Target, an Asp23/Gls24 family envelope stress response protein from Shuttleworthia (possibly one domain of it): MAENHFAINEGVNVANDVFSIIAGLAACEVDGVSSLGGNLDAGSISKTTSSKLSRSVRLVRADDNTLRVAIIINLEFGYEIPKVCAQVQDRIKTTVENMTGLKVSEVNVRVEGVRLS
Starting binder, a 75-residue minibinder: MKDLKARLYKRDGKIYLRDEGGIEIPGKYLLMYADQLGEKAEENAEEVFDEFVDDGYLEPTEENRKIFIEFALNN

Folding the sequences together gives this model.
Amino acid sequence: MAENHFAINEGVNVANDVFSIIAGLAACEVDGVSSLGGNLDAGSISKTTSSKLSRSVRLVRADDNTLRVAIIINLEFGYEIPKVCAQVQDRIKTTVENMTGLKVSEVNVRVEGVRLS
Amino acid sequence: MKDLKARLYKRDGKIYLRDEGGIEIPGKYLLMYADQLGEKAEENAEEVFDEFVDDGYLEPTEENRKIFIEFALNN
Repeated sequence: MAENHFAINEGVNVANDVFSIIAGLAACEVDGVSSLGGNLDAGSISKTTSSKLSRSVRLVRADDNTLRVAIIINLEFGYEIPKVCAQVQDRIKTTVENMTGLKVSEVNVRVEGVRLS
Repeated sequence: MKDLKARLYKRDGKIYLRDEGGIEIPGKYLLMYADQLGEKAEENAEEVFDEFVDDGYLEPTEENRKIFIEFALNN
């Protein structure tokens, strides 16, 4: 039980760039996602500063075994927006749970904009 | 795939959709989607609202209807 806990400060925004990078990349794998908020595209996610990444991706420990994730995304034109958002939620949940061994209790997805062709 | 069944709300003269699952979308993209379907929301606001309800985007509440109609007619 304790051996499955992810070592993150509870209730505090996590400063571990690796998990934020992975969550952001997972979101960008979903068809219809063009970038994270602030037009941070997939190729830039691992190279950006912690400060810039944290504006669009946050993982916060809710309690001993759960995480909450918040993410801001931009979408491609022509996709069904609610479907893409739900796919982002599922992709992030699966990826983060597999990586951390912790449960993700919610993934909040905010659409910043839609890219026009 | 899961229906959104969002609630509409106004903030600073703008409209947003939010569902209970934690998704938030700017309301102007509903009008963009209606355009994609070939609908003129400002001329057919009630029908477009009903279509969004049928497609699972919006909850069928009177609050949503009033907010959507006002938004469609003024944008």

The structures and the direction of every binding change described here came from computation, and no measurement has confirmed them. Residue numbers run sequentially along each chain.

The site on the target combined a helix, a strand region and the loops beside them. The helix offered a mostly nonpolar face, Ile81, Pro82, Cys85 and Ala86, with the polar Lys83 and Gln89 alongside. The strands contributed Val107 to Val111, Gly113 and Val114. Phe77, Gly78, Tyr79, Glu80, Glu112 and Leu116 lay in loops.

In the starting model, the binder's Gly22 and Glu24 paired backbone to backbone with the target's strand at Val109 and Val111, and the backbone of Gly21 hydrogen-bonded to Gln89. Ile23 and Ile25 packed against the target's helix, and Ile25 also met Val111, as did Pro26. From the binder's first helix, Tyr29 reached Gly113 and Val114 and Met32 reached Leu116. Leu4 and Tyr57, both in loops, rested on Pro82.

The first design carried one edit, Asp55→Arg, on the binder's second helix. If you made Asp55→Arg in this binder, binding to the target was predicted to stay about where it was, so the incumbent was kept. Neither Asp55 nor Arg55 held a steady contact with the target. Nearby, the binder's Tyr57 picked up packing on the target's Glu80, while Ile25 lost Val111. A side chain without a lasting partner probably had little to offer, whatever its charge.

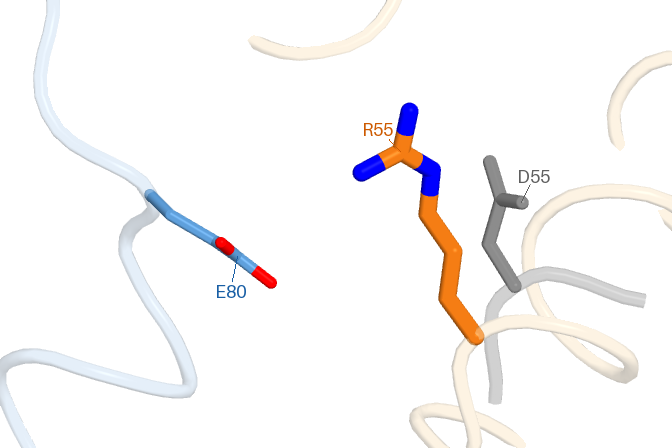
Close-up of Asp55→Arg, with the old side chain in gray, the new one in orange and the target's Glu80 in blue. Here and below, any dashes link polar atoms that lie close in one sampled model; some don't hold up in repeat predictions, and the text doesn't count them.

The next design combined Lys2→Phe, in the binder's N-terminal loop, with Asp55→Arg. Given both edits, the variant was expected to surpass the running best by a wide margin, and it became the incumbent. Lys2 had touched nothing steadily; Phe2 packed on the target's Pro82, Lys83 and Ala86. Arg55 only grazed Glu80. Ile25 exchanged Val111 for Pro82 and Cys85, Ile23 added Ala86, and Leu4 loosened from Pro82. Since Asp55→Arg alone had changed little, the gain probably depended on Phe2, whose nonpolar ring suited that face of the helix.

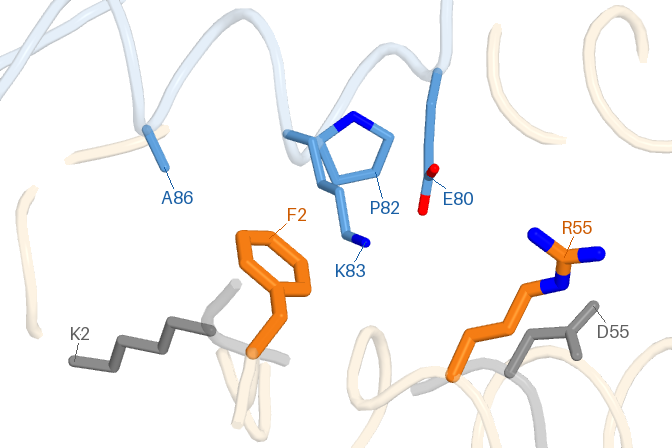
Close-up of Lys2→Phe and Asp55→Arg, with the target's Glu80, Pro82, Lys83 and Ala86.

Ile23→Lys and Pro26→Tyr were then made together in the binder's third strand. The pair seemed to hurt, with a large predicted loss, and the incumbent stood. Ile23 had packed on the target's Cys85, Ala86 and Gln89, and Pro26 on Val111. The new model was too uncertain to show what replaced those contacts. A charged lysine was probably a poor match for the nonpolar surface under Ile23, but the two edits were not separated.

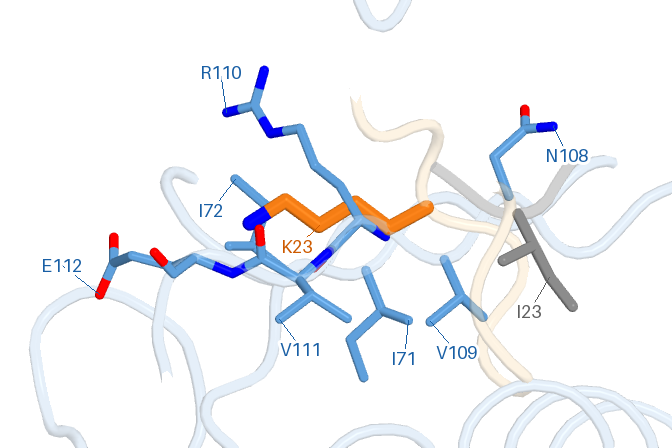
Close-up of Ile23→Lys, laid onto the earlier design's pose, with the target's Ile71, Ile72, Asn108, Val109, Arg110, Val111 and Glu112.

Asp3→Thr changed a loop residue next to Phe2. With it applied, binding to the target was presumably reduced, by a plain margin, so Asp3 stayed. Neither side chain made steady contact with the target, and no other contact was seen to shift. The model gave no explanation for the loss.

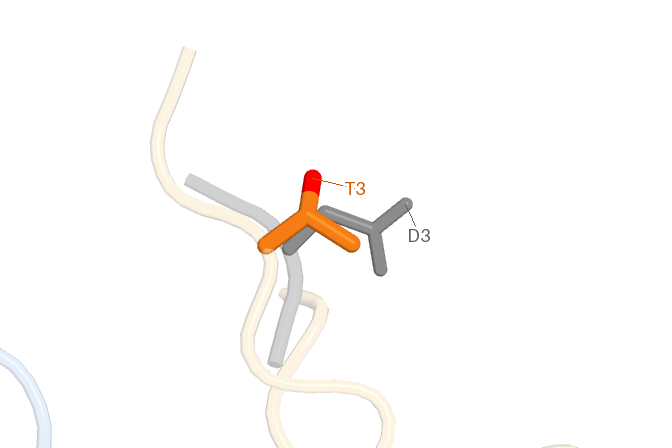
Close-up of Asp3→Thr, where no target residue is close enough to be drawn.

Another design paired Met32→Ser, on the first helix, with Tyr57→Phe, in a loop. Probably, these edits left the binder holding the target much less tightly, and neither was kept. In the incumbent, Met32 packed on the target's Phe77, Val114 and Leu116, while Tyr57 packed on Glu80 and Pro82 and hydrogen-bonded to Glu80. The variant had no trustworthy pose. Serine offers less nonpolar surface and phenylalanine lacks the tyrosine hydroxyl, so either edit could have contributed.

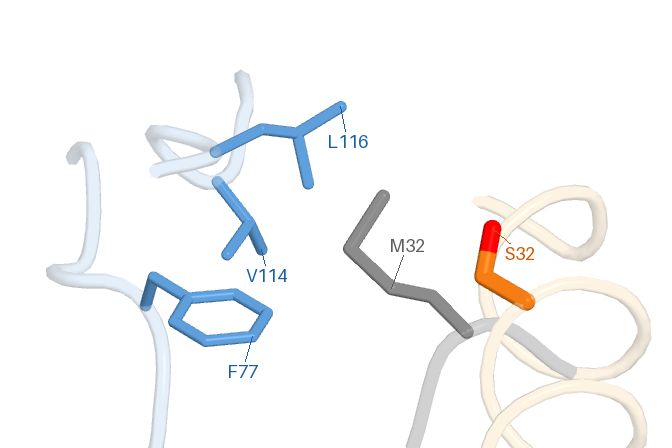
Close-up of Met32→Ser, with the target's Phe77, Val114 and Leu116.

Met1→Pro and Leu4→Met both fell in the N-terminal loop. If you made these two edits in the binder, binding to the target was predicted to go up, plainly though not dramatically, and both were carried forward. Residue 1 had no steady target contact before or after, and residue 4 made only a marginal one with Pro82 either way. The one recorded shift was a loss, Gln36 leaving Gly78. The contacts did not account for the gain, nor could it be assigned to one edit.

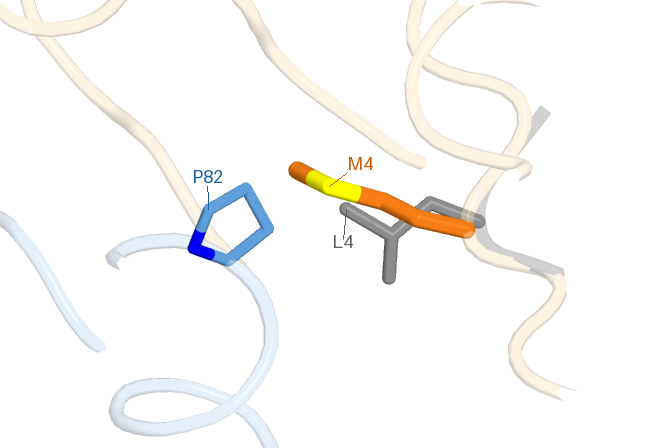
Close-up of Leu4→Met, with the target's Pro82.

Leu37→Lys altered the binder's first helix. Given this edit, the variant was expected to fall far short of the running best, and Leu37 was retained. Leu37 had no steady contact with the target, and the variant gave no dependable pose. One possibility is that this nonpolar residue supported the binder's own fold, where a charge would be unwelcome, but the interface contacts could not test that.

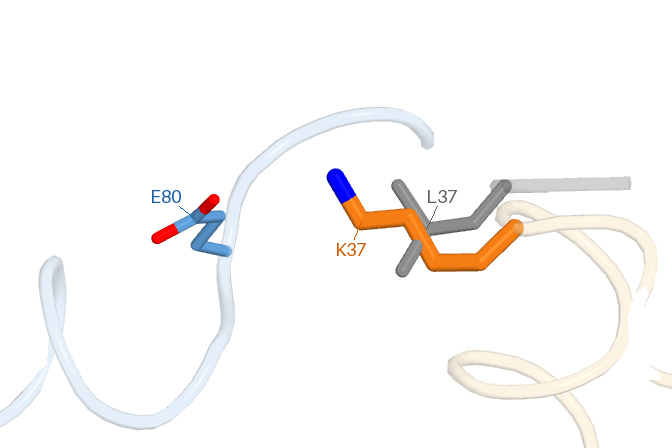
Close-up of Leu37→Lys, with the target's Glu80.

Leu17→Ala shortened a side chain in the binder's second strand. The edit seemed to help, by a plain margin in the prediction, and the new design became the incumbent. Neither leucine nor alanine touched the target steadily, and no contact elsewhere changed. Whatever lay behind the improvement, the modelled interface did not show it.

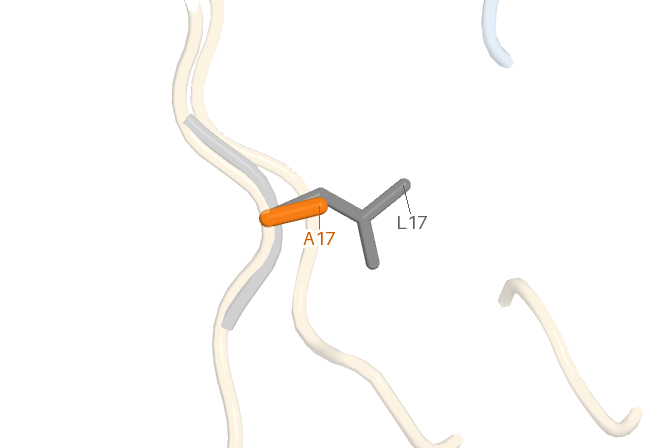
Close-up of Leu17→Ala, where no target residue is close enough to be drawn.

Glu24→Lys and Tyr57→Asn were tried together. With both applied, binding to the target was presumably much reduced, and the incumbent was unchanged. Glu24 had paired through its backbone with the target's Val109 and Val111 and packed on Arg110; Tyr57 had packed on Glu80 and Pro82 and hydrogen-bonded to Glu80. No reliable pose showed the replacements. Lysine would bring a second positive charge towards Arg110, and asparagine has no aromatic ring, so both were plausible sources of the loss.

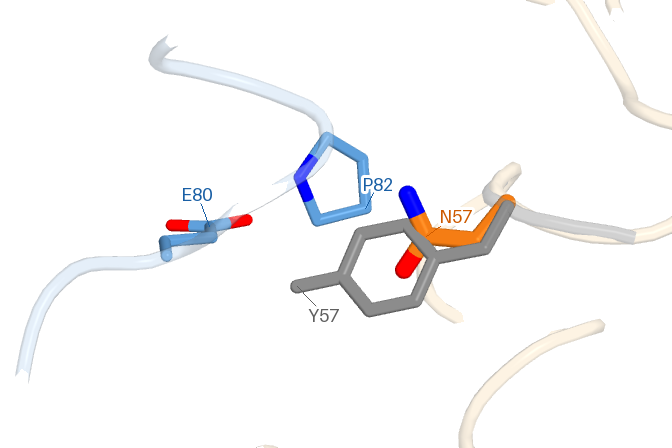
Close-up of Tyr57→Asn, laid onto the earlier design's pose, with the target's Glu80 and Pro82.

Tyr57→Leu tested that loop position by itself. Probably, it left the binder holding the target far less tightly, so Tyr57 stayed. Leu57 still packed on the target's Pro82 but lost both the packing and the hydrogen bond at Glu80. Elsewhere, Phe2 gave up Ala86 for Glu80, Ile25 lost Cys85 and Met32 lost Leu116, while Met4 packed on Pro82. Leucine has no polar group to offer Glu80, which probably explains part of the result.

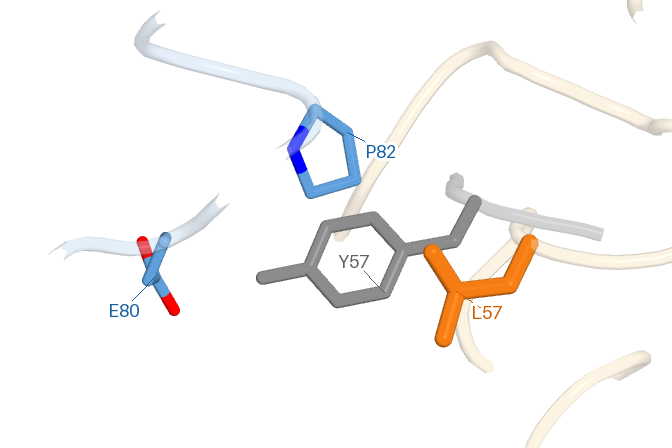
Close-up of Tyr57→Leu, with the target's Glu80 and Pro82.

Gln36→Asp was made on the binder's first helix. If you made this edit, binding to the target was predicted to go down sharply, and the incumbent held. Gln36 had packed on the target's Phe77, and its side chain had hydrogen-bonded to the backbone of Gly78. Asp36 kept neither contact. Phe2 and Ile23 also left Ala86, and Ile25 left Cys85, although Tyr29 gained a hydrogen bond to the backbone of Val114. The shorter side chain probably could not make the same reach.

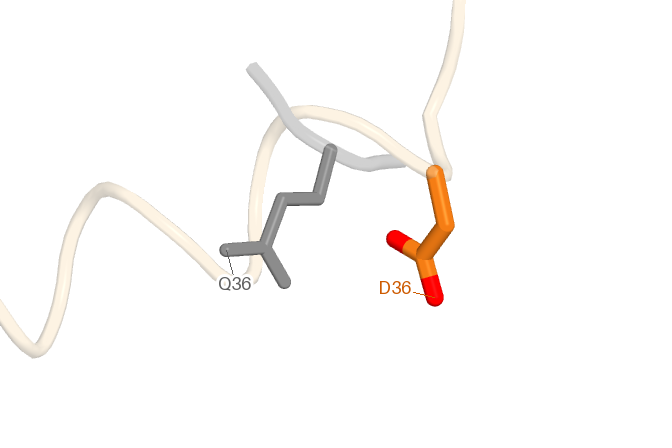
Close-up of Gln36→Asp, the old binder laid onto the new pose, where no target residue is close enough to be drawn.

Glu24→Ser revisited the third strand with a single edit. Given Glu24→Ser, the variant was expected to roughly equal the running best, and the incumbent kept its glutamate. Ser24 retained the backbone pairing with the target's Val109 and Val111 and still packed on Arg110. The backbone probably did most of the work here, with no strict need for a negative charge.

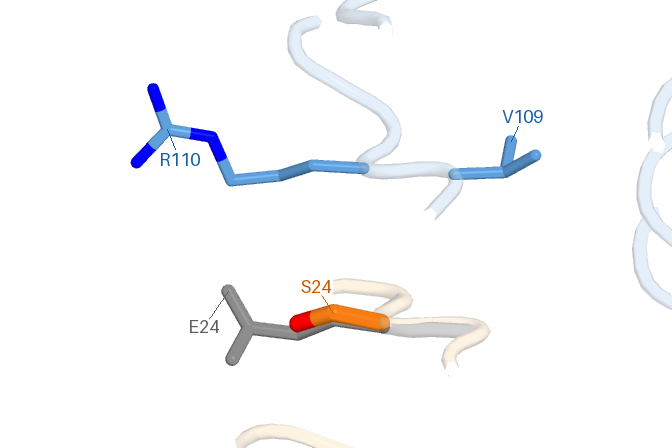
Close-up of Glu24→Ser, with the target's Val109 and Arg110.

Gly22→Gln, on the third strand, was combined with Met32→Ile, on the first helix. The pair seemed to hurt badly, and neither edit was carried on. Gln22 preserved the backbone pairing with the target's Val109. Ile32 stayed on Phe77 but lost Val114 and Leu116. That made the shorter side chain at 32 a likely contributor, though the larger residue at 22 could not be cleared.

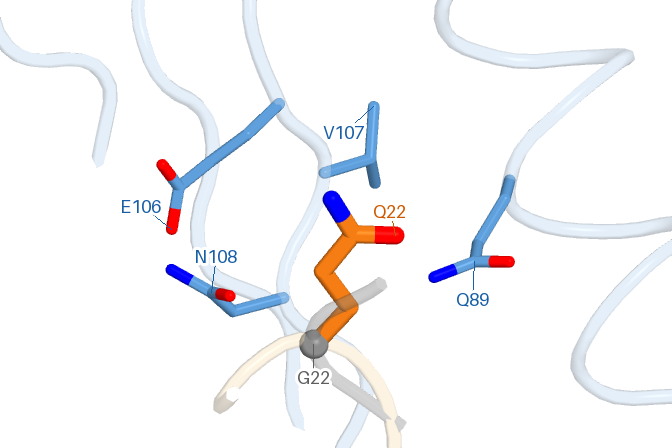
Close-up of Gly22→Gln, with the target's Gln89, Glu106, Val107 and Asn108.

Tyr29→Glu put a negative charge on the first helix. With it applied, binding to the target was presumably reduced, by a plain margin, and Tyr29 remained. Glu29 still packed on the target's Gly113 and Val114, as the tyrosine had. Met32 lost Val114, however, and the binder's Arg11 came near Arg110, which carries the same charge. A charged group was probably less at home beside Val114 than an aromatic ring.

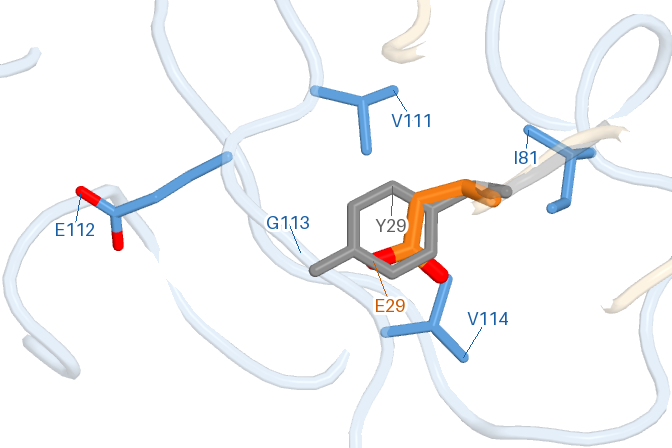
Close-up of Tyr29→Glu, with the target's Ile81, Val111, Glu112, Gly113 and Val114.

Phe2→Val and Gly22→Lys came as a pair. Probably, they left the binder holding the target less tightly, a plain loss, and the incumbent stood. Val2 kept the target's Pro82 and Lys83 but not Ala86, as might be expected of a smaller side chain. Lys22 kept its pairing with Val109 and added a backbone hydrogen bond to Gln89, while Gly21's own bond moved from Gln89 to Asn108. Ile23 lost Ala86. The two edits' shares could not be separated.

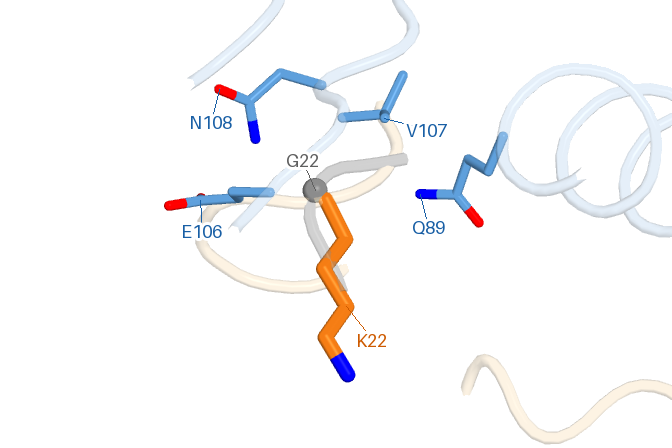
Close-up of Gly22→Lys, with the target's Gln89, Glu106, Val107 and Asn108.

Phe2→Tyr was joined with Gln36→Asn. If you made both edits, binding to the target was predicted to drop a long way, and the incumbent was not replaced. Tyr2 still packed on the target's Pro82 and Ala86, though no longer on Lys83. Asn36 lost Phe77 and Gly78 altogether. Further off, Ile25 left Cys85, Tyr33 left Tyr79, and Tyr57 lost its hydrogen bond to Glu80. Asparagine is uncharged but as short as aspartate, so reach again looked important at 36; the share due to Tyr2 was unclear.

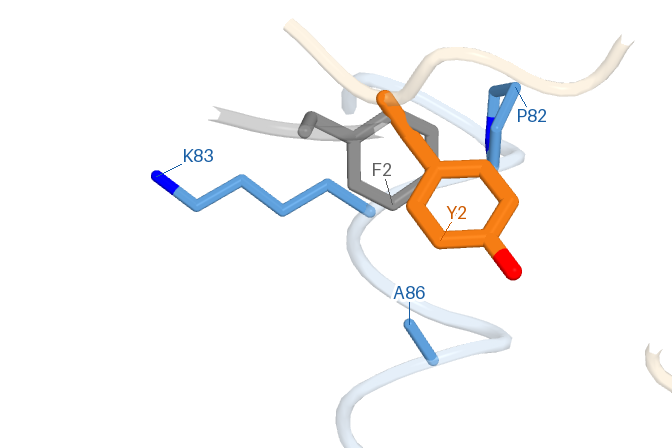
Close-up of Phe2→Tyr, with the target's Pro82, Lys83 and Ala86.

Tyr33→Arg exchanged an aromatic residue on the first helix for a charged one. Given this edit, the variant was expected to fall far short of the running best, and Tyr33 was kept. Tyr33 had packed on the target's Tyr79 and Glu80; Arg33 made only glancing contact with Phe77 and Tyr79. Gln36 lost both of its contacts too. New ones, including a salt bridge from Arg55 to Glu80, evidently did not compensate. The loss of an aromatic surface against Tyr79 probably mattered.

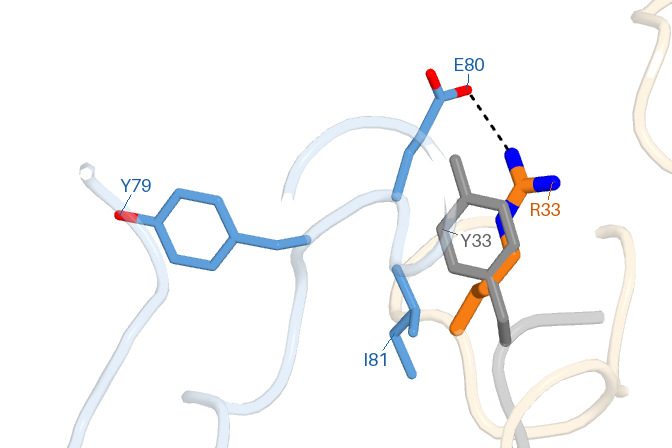
Close-up of Tyr33→Arg, with the target's Tyr79, Glu80 and Ile81.

Gly21→Tyr and Ile25→Val were introduced together around the third strand. The pair seemed to hurt, again with a large predicted loss, and the incumbent stayed. The backbone of Gly21 had hydrogen-bonded to the target's Gln89, and Ile25 had packed on Ile81, Pro82 and Cys85. The variant's pose was too unsure to read. Valine offers less nonpolar surface than isoleucine, and tyrosine is far bulkier than glycine, so either could have been responsible.

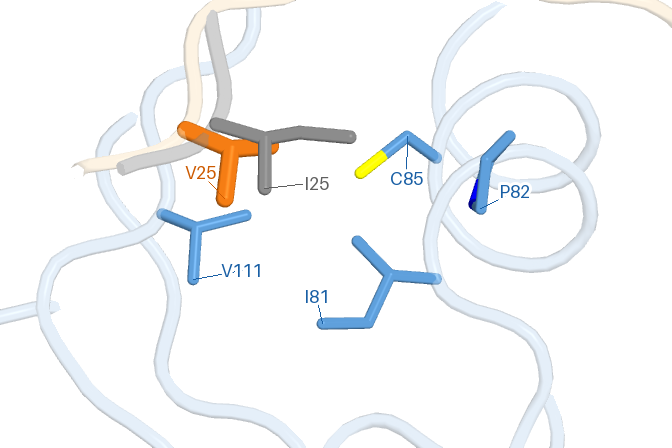
Close-up of Ile25→Val, with the target's Ile81, Pro82, Cys85 and Val111.

Ile25→Leu was paired with Gln36→Phe. With both applied, binding to the target was presumably much reduced, and neither edit was adopted. Ile25 had covered the target's Ile81, Pro82 and Cys85, while Gln36 had met Phe77 and the backbone of Gly78. No dependable pose showed their successors. Phenylalanine cannot supply the hydrogen bond that glutamine's side chain made, a likely part of the loss; whether leucine also did harm was left open.

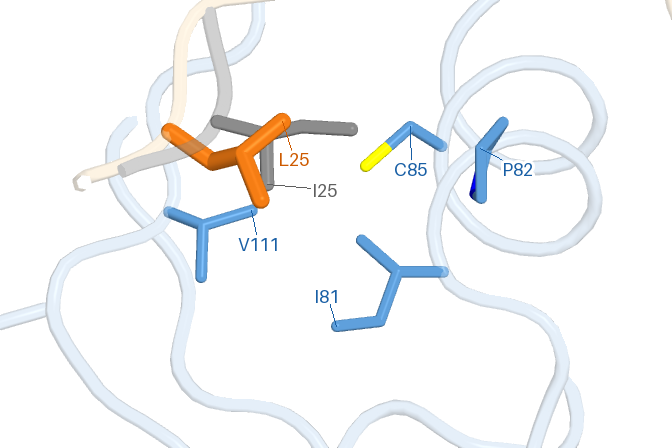
Close-up of Ile25→Leu, with the target's Ile81, Pro82, Cys85 and Val111.

The best design overall was therefore the one reached with Leu17→Ala. It carried Met1→Pro, Lys2→Phe, Leu4→Met, Leu17→Ala and Asp55→Arg, and its predicted improvement over the starting binder was large.
Final binder: PFDMKARLYKRDGKIYARDEGGIEIPGKYLLMYADQLGEKAEENAEEVFDEFVDRGYLEPTEENRKIFIEFALNN

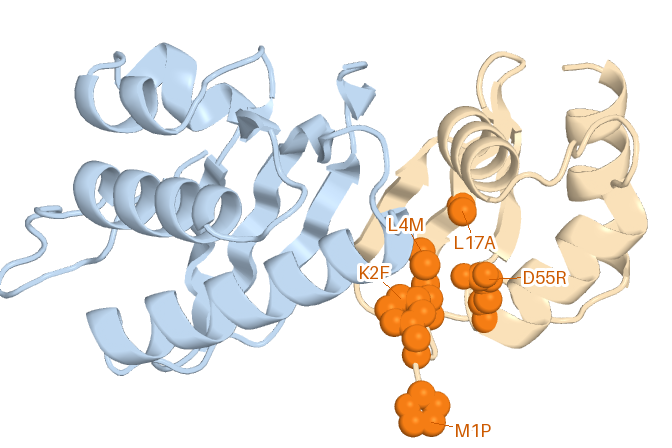
The whole final complex, with the target in pale blue, the binder in pale orange and the side chains that differ from the start as orange spheres.

Taken together, the predictions favored a binder that met this target in three ways. The first was a strand laid along the target's own, with Gly22 and Glu24 pairing through their backbones with Val109 and Val111. Glu24 could become serine at little cost, so its side chain looked replaceable, although lysine near Arg110 remained suspect. Glycine was the safer choice at 21 and 22, but larger residues there were only tried alongside other edits.

The second was nonpolar cover for the target's helix. Phe2, Ile23 and Ile25 shared Pro82, Cys85, Ala86 and their neighbors. An aromatic residue at 2 was favored over lysine, with phenylalanine the best supported choice. Isoleucine was the one to keep at 23 and 25, with the caution that every alternative there came in a pair.

The third was a set of well-fitted side chains around the target's loops and strand end. Tyr57 combined packing on Pro82 and Glu80 with a hydrogen bond to Glu80, and leucine alone there was costly. Gln36 needed both reach and a polar end for Phe77 and Gly78. Tyr33 and Tyr29 were better aromatic than charged, and Met32 gave long, nonpolar cover to Phe77, Val114 and Leu116, though its replacements were never tested alone.

The predictions also advised care away from the interface. Asp3 and Leu37 touched nothing steadily on the target, yet changing either was predicted to cost binding, while Leu17→Ala was predicted to help. Contacts alone were not a complete guide to this binder.